# Reading a nanobody interface on PqqD, one substitution at a time

## The starting design and how it sits

The target is PqqD from Pseudomonadota, a small peptide chaperone in the pathway that makes the cofactor pyrroloquinoline quinone. The binder is a nanobody, numbered here sequentially along its chain.

Target sequence: MIDDSVPCLPRGTRLHHDRVRDTMVLLVPERALLLDETGNAILREVDGRSTVNTIAARLAERYGAPEAAVMSDVRDFLGGLVAQRLVDYR

Starting binder sequence: QVQLVESGGGLVQVGGSLRLSCVVSGSFFWFFAVGWYRQAPGKRREMVADITSRGTTNYAGSVKGRFTISRDNAKKTSYLQMNNVKPEDTGVYYCRLDTSSGYWGQGTQVTVSS

Backbone model:
């Protein structure tokens, strides 16, 4: 189940706060990818130890939102990044 | 793709009540604040009320105590309860999802008559 998978940033990829733009970027070997506010919030929870289910539960509690709705959105977001090889599952 | 659809507008007598709804389609409703705005003919669009994802509300002084904003994250819906309406409340009411680019609905007309 993808929900029990642990998302992680692959080698050479990291989350970085760009102080000039006051925004988060995902640094990859050849460029920086700008994150919108939802991508930023989700990727800050990607620590290489927490499952997708745990990440969604934390966000649901933080925003007072139904866990199922948050889980659906987080799964879709992370799945898109995995398809682009910007995030891996363990 | 975020779409917002307002409903519940119409004709209401001075001192009466009306409830507007804003249904939001798309992802991440739970993340964003929702705002209600209104525009009378010949005037600029003005803020009426907003509500954060966790339910913290803010109101324009002209509607405080008369209007109540709420949200239902499960239904992806925000409500604006309008009580004790006045003629100056007449206008087109819009909901907005507070993203960096902003998403607006098409608006619903509220007309307050004597």
């Amino acid at each position: 189940m993808i929900d029990d998978s642990v998302p992680c940033l692959p080698r050479g990829t990291r989350l970085h706060h760009d102080r000039v733009r006051d925004t988060m970027v995902l640094l990859v070997p050849e460029r920086a990818l700008l994150l919108d506010e939802t991508g930023n919030a989700i990727l800050r929870e990607v620590d290489g130890r927490s499952t997708v289910n745990t990440i969604a539960a934390r966000l649901a509690e933080r925003y007072g939102a139904p866990e199922a709705a948050v889980m659906s959105d987080v799964r879709d977001f992370l799945g898109g990044l995995v398809a682009q090889r910007l995030v891996d599952y363990r | 793709q975020v779409q917002l659809v307002e409903s519940g507008g119409g004709l209401v007598q001075v001192g009466g009540s009306l409830r507007l709804s804003c249904v939001v389609s798309g992802s991440f409703f739970w993340f964003f604040a929702v705002g209600w705005y209104r525009q009378a003919p010949g005037k600029r669009r003005e803020m009426v009320a907003d509500i954060t994802s966790r339910g913290t509300t803010n109101y324009a002084g002209s509607v405080k105590g008369r209007f109540t904003i709420s949200r239902d994250n499960a239904k992806k819906t925000s409500y604006l309860q309008m009580n004790n309406v006045k003629p100056e409340d007449t206008g087109v009411y819009y909901c907005r999802l507070d993203t960096s680019s902003g998403y607006w609905g098409q608006g619903t007309q509220v007309t307050v008559s004597s």

The nanobody sits on helical stretches of the target and the short loop G64 to P66. Most of the contact comes from CDR1. Its F28 lies against target T38, I42 and D73, and its backbone hydrogen-bonds to D73. W30 covers Y63, A65, A69 and V70 and hydrogen-bonds to D73, while F31 and F32 face E37 and T38. From CDR2, the side chain of R54 hydrogen-bonds to the backbone of E61 and R62. Framework N73 reaches G64 and P66, and in CDR3 the backbone of S100 hydrogen-bonds to E37.

Every structure and every ranking here is computed from a modelled interface, not measured. Each variant is compared with the parent sequence, the best-ranked design so far.

## CDR1 and CDR2 around E37 and Y63

The first variant combines F32I in CDR1 with R54K in CDR2. It ranks far worse, so the parent sequence stays. In the parent, F32 rests on target E37 and T38, and R54 holds the E61 and R62 backbone while lying against Y63. With both changed, the model finds no reliable placement. Isoleucine lacks phenylalanine's aromatic ring, which may matter here, but the pair cannot be separated.

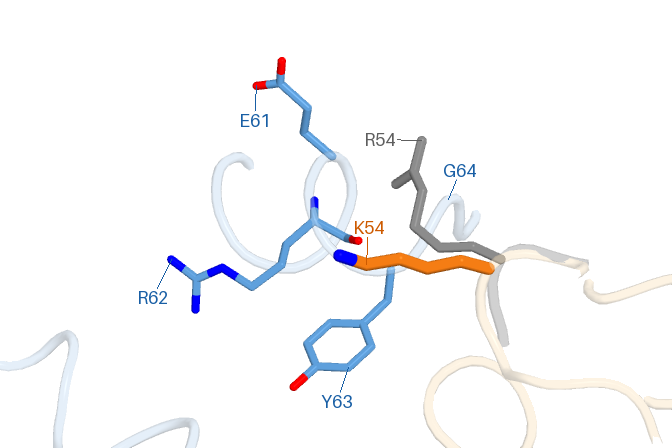
R54K laid onto the parent pose near target E61, R62, Y63 and G64, with the old side chain gray, the new one orange and the target's residues blue. In every panel, a dashed line is a polar contact in that particular model; a bond that most other predictions lack is treated as absent in the text.

The next variant carries F31Q, in the middle of CDR1. It ranks better and becomes the parent sequence. F31 had lain across target E37, T38, A41 and Y63. Q31 keeps T38 and Y63, and adds hydrogen bonds to T38 and to the backbone of E37. One inference is that a flexible chain suits this spot better than a rigid ring.

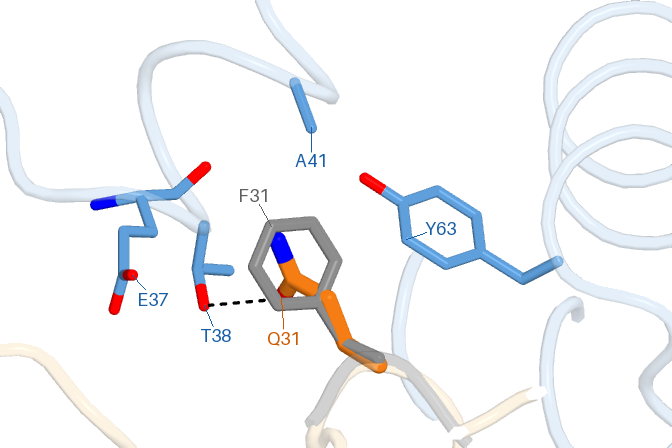
F31Q beside target E37, T38, A41 and Y63.

## The D73 side and the E37 edge

W30L in CDR1 is paired with T99Y in CDR3, and this variant ranks far worse; the parent sequence is kept. W30 had covered target Y63, A65 and V70 and hydrogen-bonded to D73, whereas T99 only grazed E37. The variant has no dependable pose. Leucine can neither offer an aromatic ring nor hydrogen-bond through its side chain, a likely handicap, though T99Y changed too.

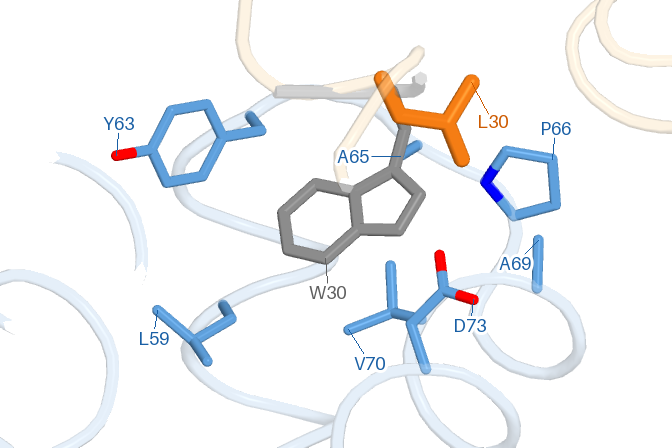
W30L laid onto the parent pose, near target L59, Y63, A65, P66, A69, V70 and D73.

F28R and Q31E come next, both in CDR1. The result ranks far worse and is not carried forward. F28 had been lying against target T38, I42, D73 and F77, and Q31 had been hydrogen-bonding at E37 and T38. Neither replacement settles into a trustworthy position. E31 would bring a negative charge close to the target's own E37, a plausible source of repulsion, but F28R may be equally to blame.

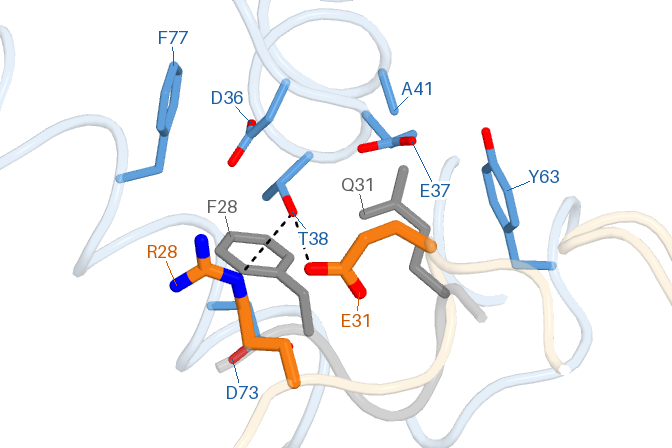
F28R and Q31E near target D36, E37, T38, A41, Y63, D73 and F77.

## CDR2 and CDR3 at either end

R54K now appears alone, and it ranks worse than the parent sequence, which remains in place. K54 still touches target Y63 and hydrogen-bonds to the backbone of R62, but the bond to the backbone of E61 is gone. Elsewhere, binder K76 gains a salt bridge with D73, evidently not enough to compensate. Both side chains are positively charged, so the inference is that arginine's greater capacity for hydrogen bonds matters here.

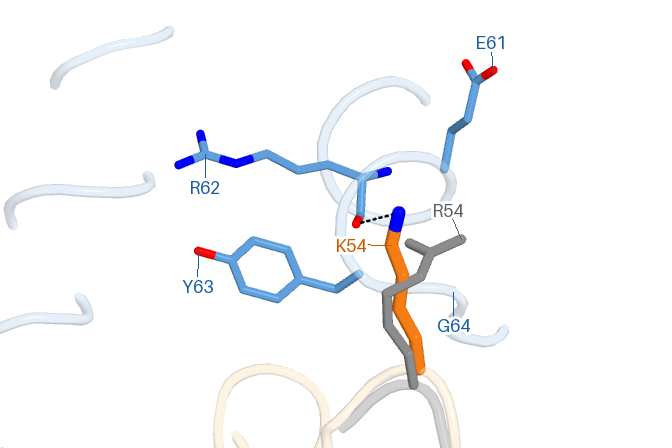
R54K beside target E61, R62, Y63 and G64.

Another variant joins F29H in CDR1 to S100Y in CDR3. It ranks far worse, and the parent sequence stands. F29 had no lasting contact with the target; S100 had hydrogen-bonded to E37, partly through its backbone. The modelled complex loses any convincing arrangement. Tyrosine is much larger than serine and may crowd the E37 edge, but F29H cannot be excluded as the cause.

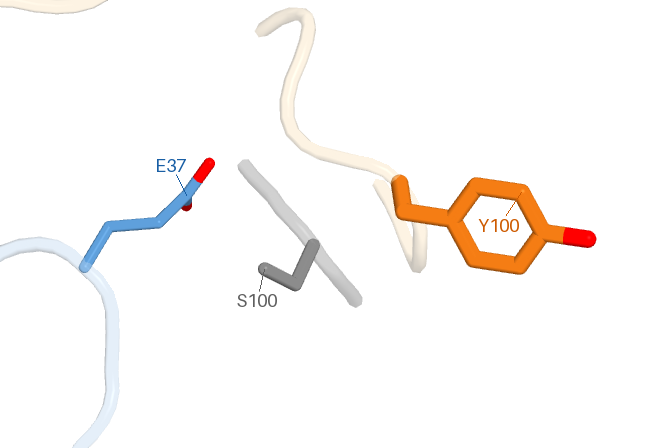
S100Y laid onto the parent pose, near target E37.

## The middle of CDR1 and its neighbours

Q31M returns to the middle of CDR1. This variant ranks better and is the new parent sequence. Q31's hydrogen bonds to target T38 and the E37 backbone disappear, while M31 lies against T38, A41 and Y63. Methionine is as flexible as glutamine but nonpolar, which probably suits the surface offered by A41 and Y63.

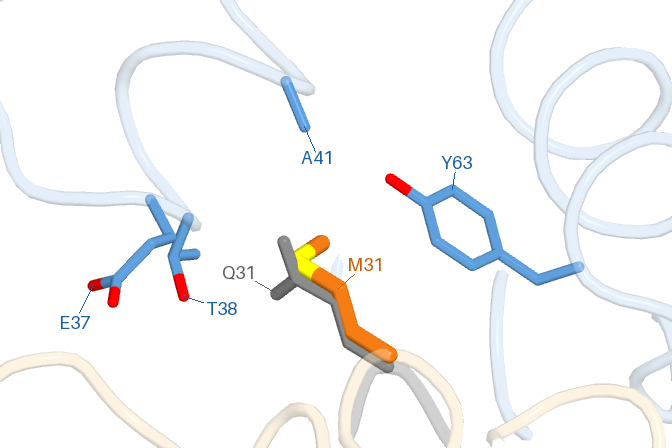
Q31M beside target E37, T38, A41 and Y63.

W30Q and R54I are then made together, one in CDR1 and one in CDR2. The variant ranks far worse, leaving the parent sequence unchanged. W30 had spanned target L59, Y63, A65 and V70 with a hydrogen bond to D73, and R54 had held the backbone of E61 and R62. No credible pose remains. Isoleucine's side chain cannot form hydrogen bonds, so a loss at R54 is expected, but the share due to W30Q is unknown.

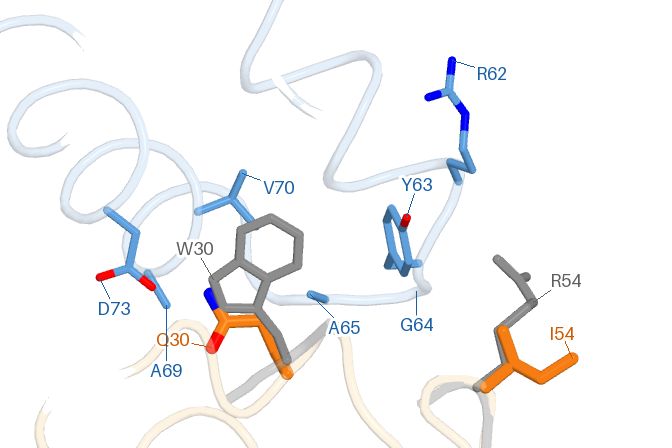
W30Q and R54I laid onto the parent pose, near target R62, Y63, G64, A65, A69, V70 and D73.

F28S is tested by itself. It ranks far worse, and the parent sequence is retained. S28 still meets target T38 and D73 and hydrogen-bonds to D73, but contact with I42 and F77 is lost. New contacts from M31 to E37 and from K76 to D73 do not rescue it. Serine is probably too small and polar to replace phenylalanine against I42 and F77.

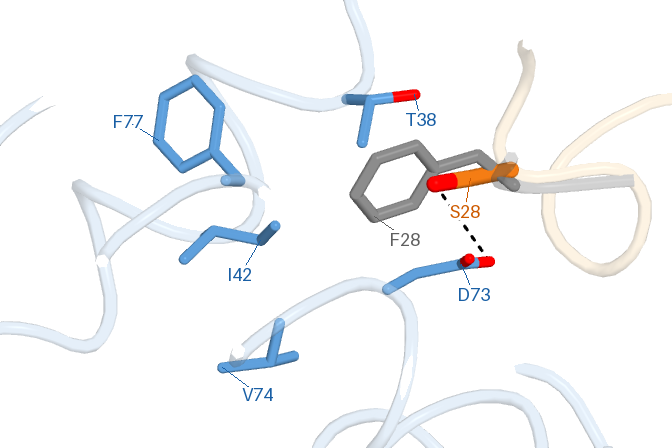
F28S near target T38, I42, D73, V74 and F77.

## Around D76 and Y63

The following variant holds S27K, at the start of CDR1, and S53P in CDR2. It ranks better, and both substitutions are carried forward. S27 had touched only target D73; K27 reaches D73 and D76 and forms a salt bridge with D76. S53 had scarcely met Y63, while P53 rests against it. Opposite charges at K27 and D76 offer a natural explanation, yet the gain belongs to the pair.

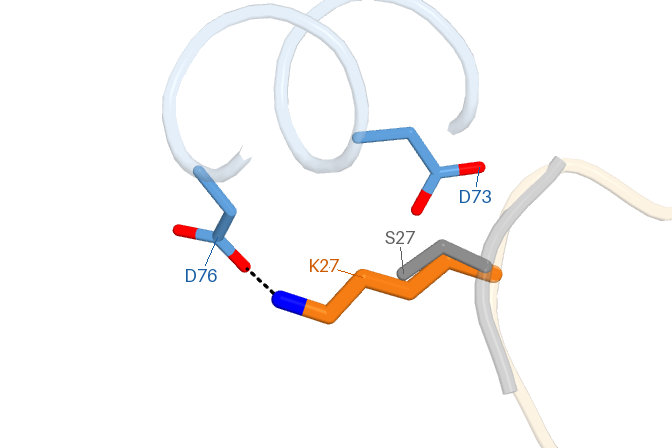
S27K beside target D73 and D76.

K27H and F32R, both in CDR1, make up the next variant. It ranks worse, so the parent sequence holds. H27 hydrogen-bonds to target D76 where K27 had a salt bridge. R32 gives up F32's contact with E37 for a hydrogen bond to T38, and M31 loses A41. Histidine is less reliably charged than lysine, which may weaken the pull toward D76, but the two effects are not separated.

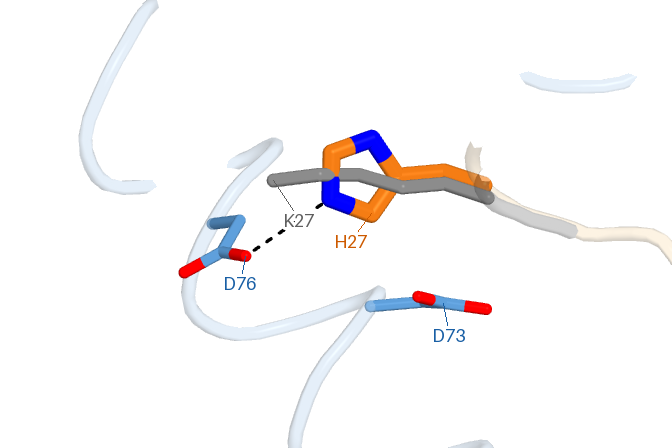
K27H beside target D73 and D76.

## Across the binder's loops

T56S is a small change in CDR2. The variant ranks about level with the parent sequence, which is kept. Neither T56 nor S56 has a lasting contact with the target, and the two side chains are similar in size and polarity.

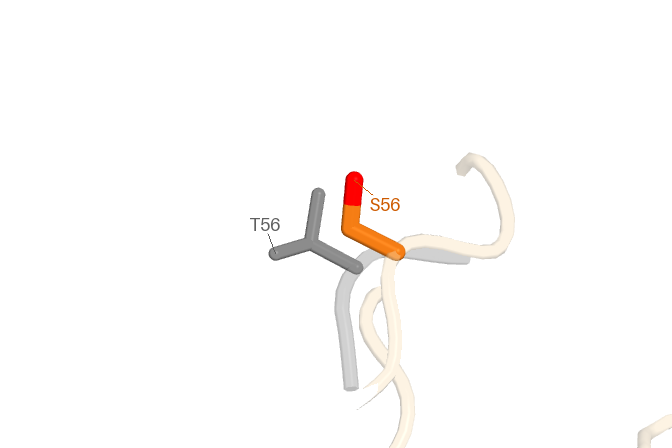
T56S, with no target residue close enough to be drawn.

D98E, in CDR3, also ranks about the same, and the parent sequence does not change. Aspartate and glutamate carry the same charge, and neither makes a steady contact with the target here.

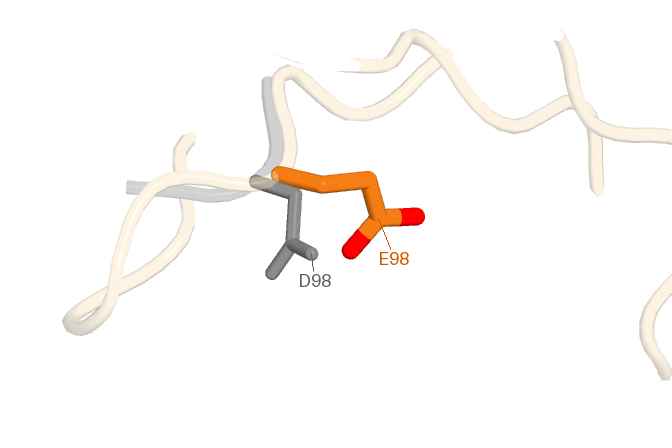
D98E, with no target residue close enough to be drawn.

W30D and M31F, adjacent in CDR1, are combined next. This variant ranks far worse and is set aside. W30 had covered target L59, Y63, A65 and V70 and bonded to D73; M31 had rested on T38, A41 and Y63. The model gives no pose to trust. Aspartate places a negative charge near the target's D73, so repulsion is a reasonable suspicion, though M31F may contribute.

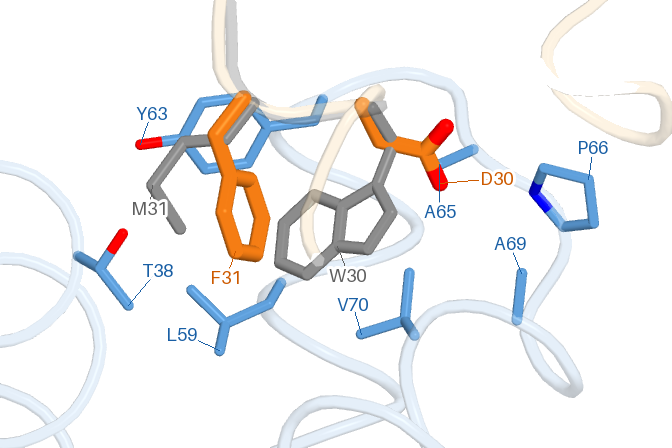
W30D and M31F laid onto the parent pose, near target T38, L59, Y63, A65, P66, A69 and V70.

F32V stands alone, and it ranks far worse than the parent sequence, which stays. F32 had rested against target E37; V32 makes no steady contact. Valine is much smaller, and probably too short to reach. Even so, the loss of one modest contact does not fully account for so large a fall.

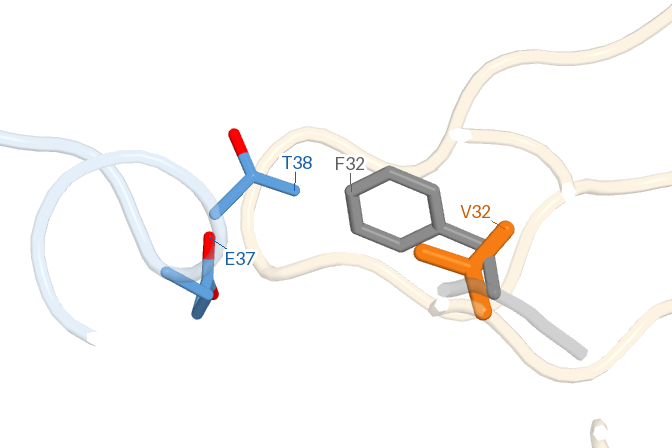
F32V near target E37 and T38.

A33P, at the next position, ranks about the same, and the parent sequence remains. Neither residue has a lasting contact with the target, so the contacts show only that nothing obvious is gained or lost.

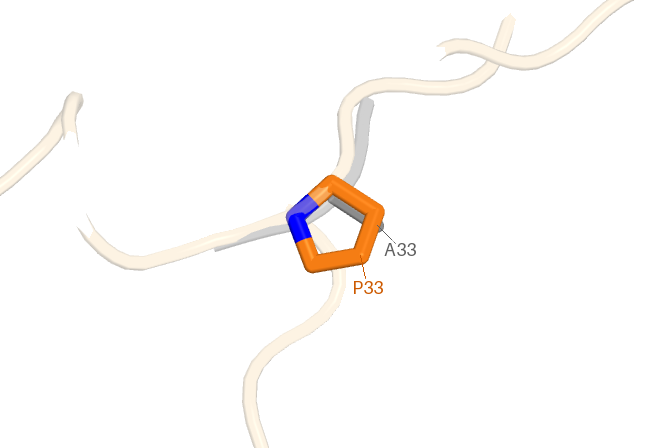
A33P, with no target residue close enough to be drawn.

## CDR2 at Y63, CDR3 at E37

P53L, in CDR2, ranks far worse, and the parent sequence is kept. L53 still lies against target Y63, as P53 did. The difference appears next door, where R54 loses its hydrogen bond to the backbone of E61 and its contact with Y63. Leucine is bulkier than proline and may disturb that neighbour.

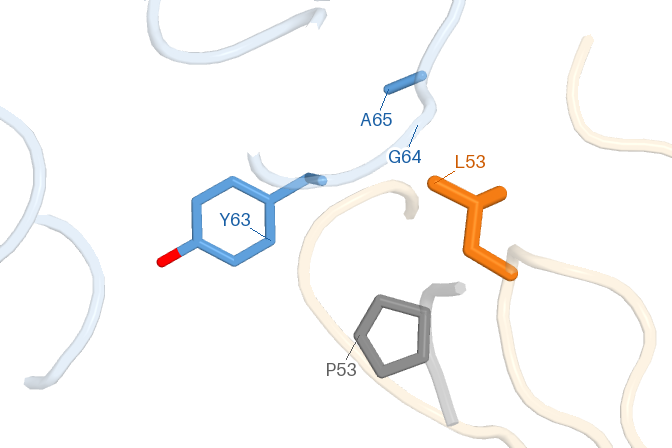
P53L near target Y63, G64 and A65.

T99Y, in CDR3, ranks about the same as the parent sequence, which is not replaced. T99 had only brushed target E37, whereas Y99 lies against D36, E37 and T38 and hydrogen-bonds to D36. Meanwhile S100 loses a hydrogen bond to E37. Gain and loss may roughly cancel.

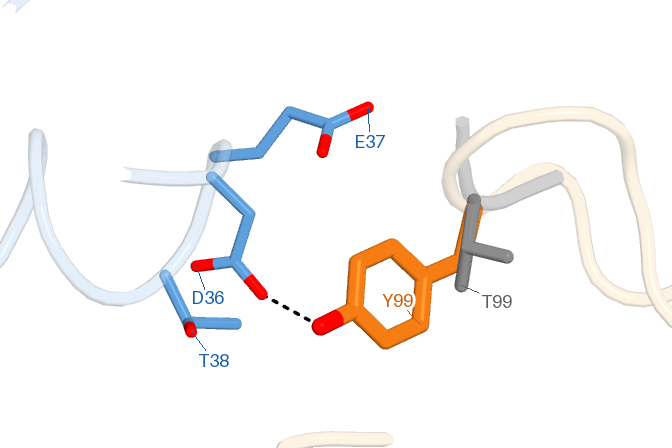
T99Y beside target D36, E37 and T38.

## The resulting sequence

The best-ranked design is the parent sequence that adopted S27K and S53P. It differs from the start by S27K, F31M and S53P, and ranks far better, with moderate confidence in its predicted interface.

Final binder sequence: QVQLVESGGGLVQVGGSLRLSCVVSGKFFWMFAVGWYRQAPGKRREMVADITPRGTTNYAGSVKGRFTISRDNAKKTSYLQMNNVKPEDTGVYYCRLDTSSGYWGQGTQVTVSS

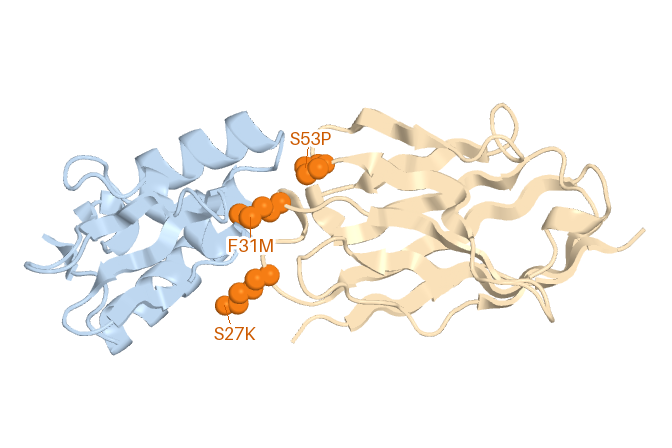
The whole final complex, target pale blue and binder pale orange, with the side chains that differ from the start as orange spheres.

## What this target wants from a binder

The predictions favor a CDR1 rich in large, mostly nonpolar side chains. Position 28 needs phenylalanine's bulk against target I42 and F77, since serine alone costs a great deal. Position 30 appears to want tryptophan, over Y63 and V70 and bonded to D73. Leucine, glutamine and aspartate all coincide with large losses there, though always beside a second substitution. Position 31 favors flexible methionine over glutamine, and glutamine over phenylalanine. Position 32 favors phenylalanine; valine alone fares far worse, and isoleucine and arginine also rank lower in combinations.

At the edges, a positive charge at position 27 suits D76, although lysine was never tested apart from its partners. Position 54 favors arginine, whose side chain holds the backbone of E61 and R62; lysine alone is a step down. Position 53 favors compact proline over leucine, partly, it seems, because R54 depends on its neighbour. S100 meets E37, but its own importance is unresolved.

The things to avoid are shrinking the aromatic residues of CDR1, crowding R54 and, as a caution from charge alone, placing acidic groups near E37 or D73. Positions 33, 56, 98 and 99 tolerate the single changes tried, with little predicted benefit.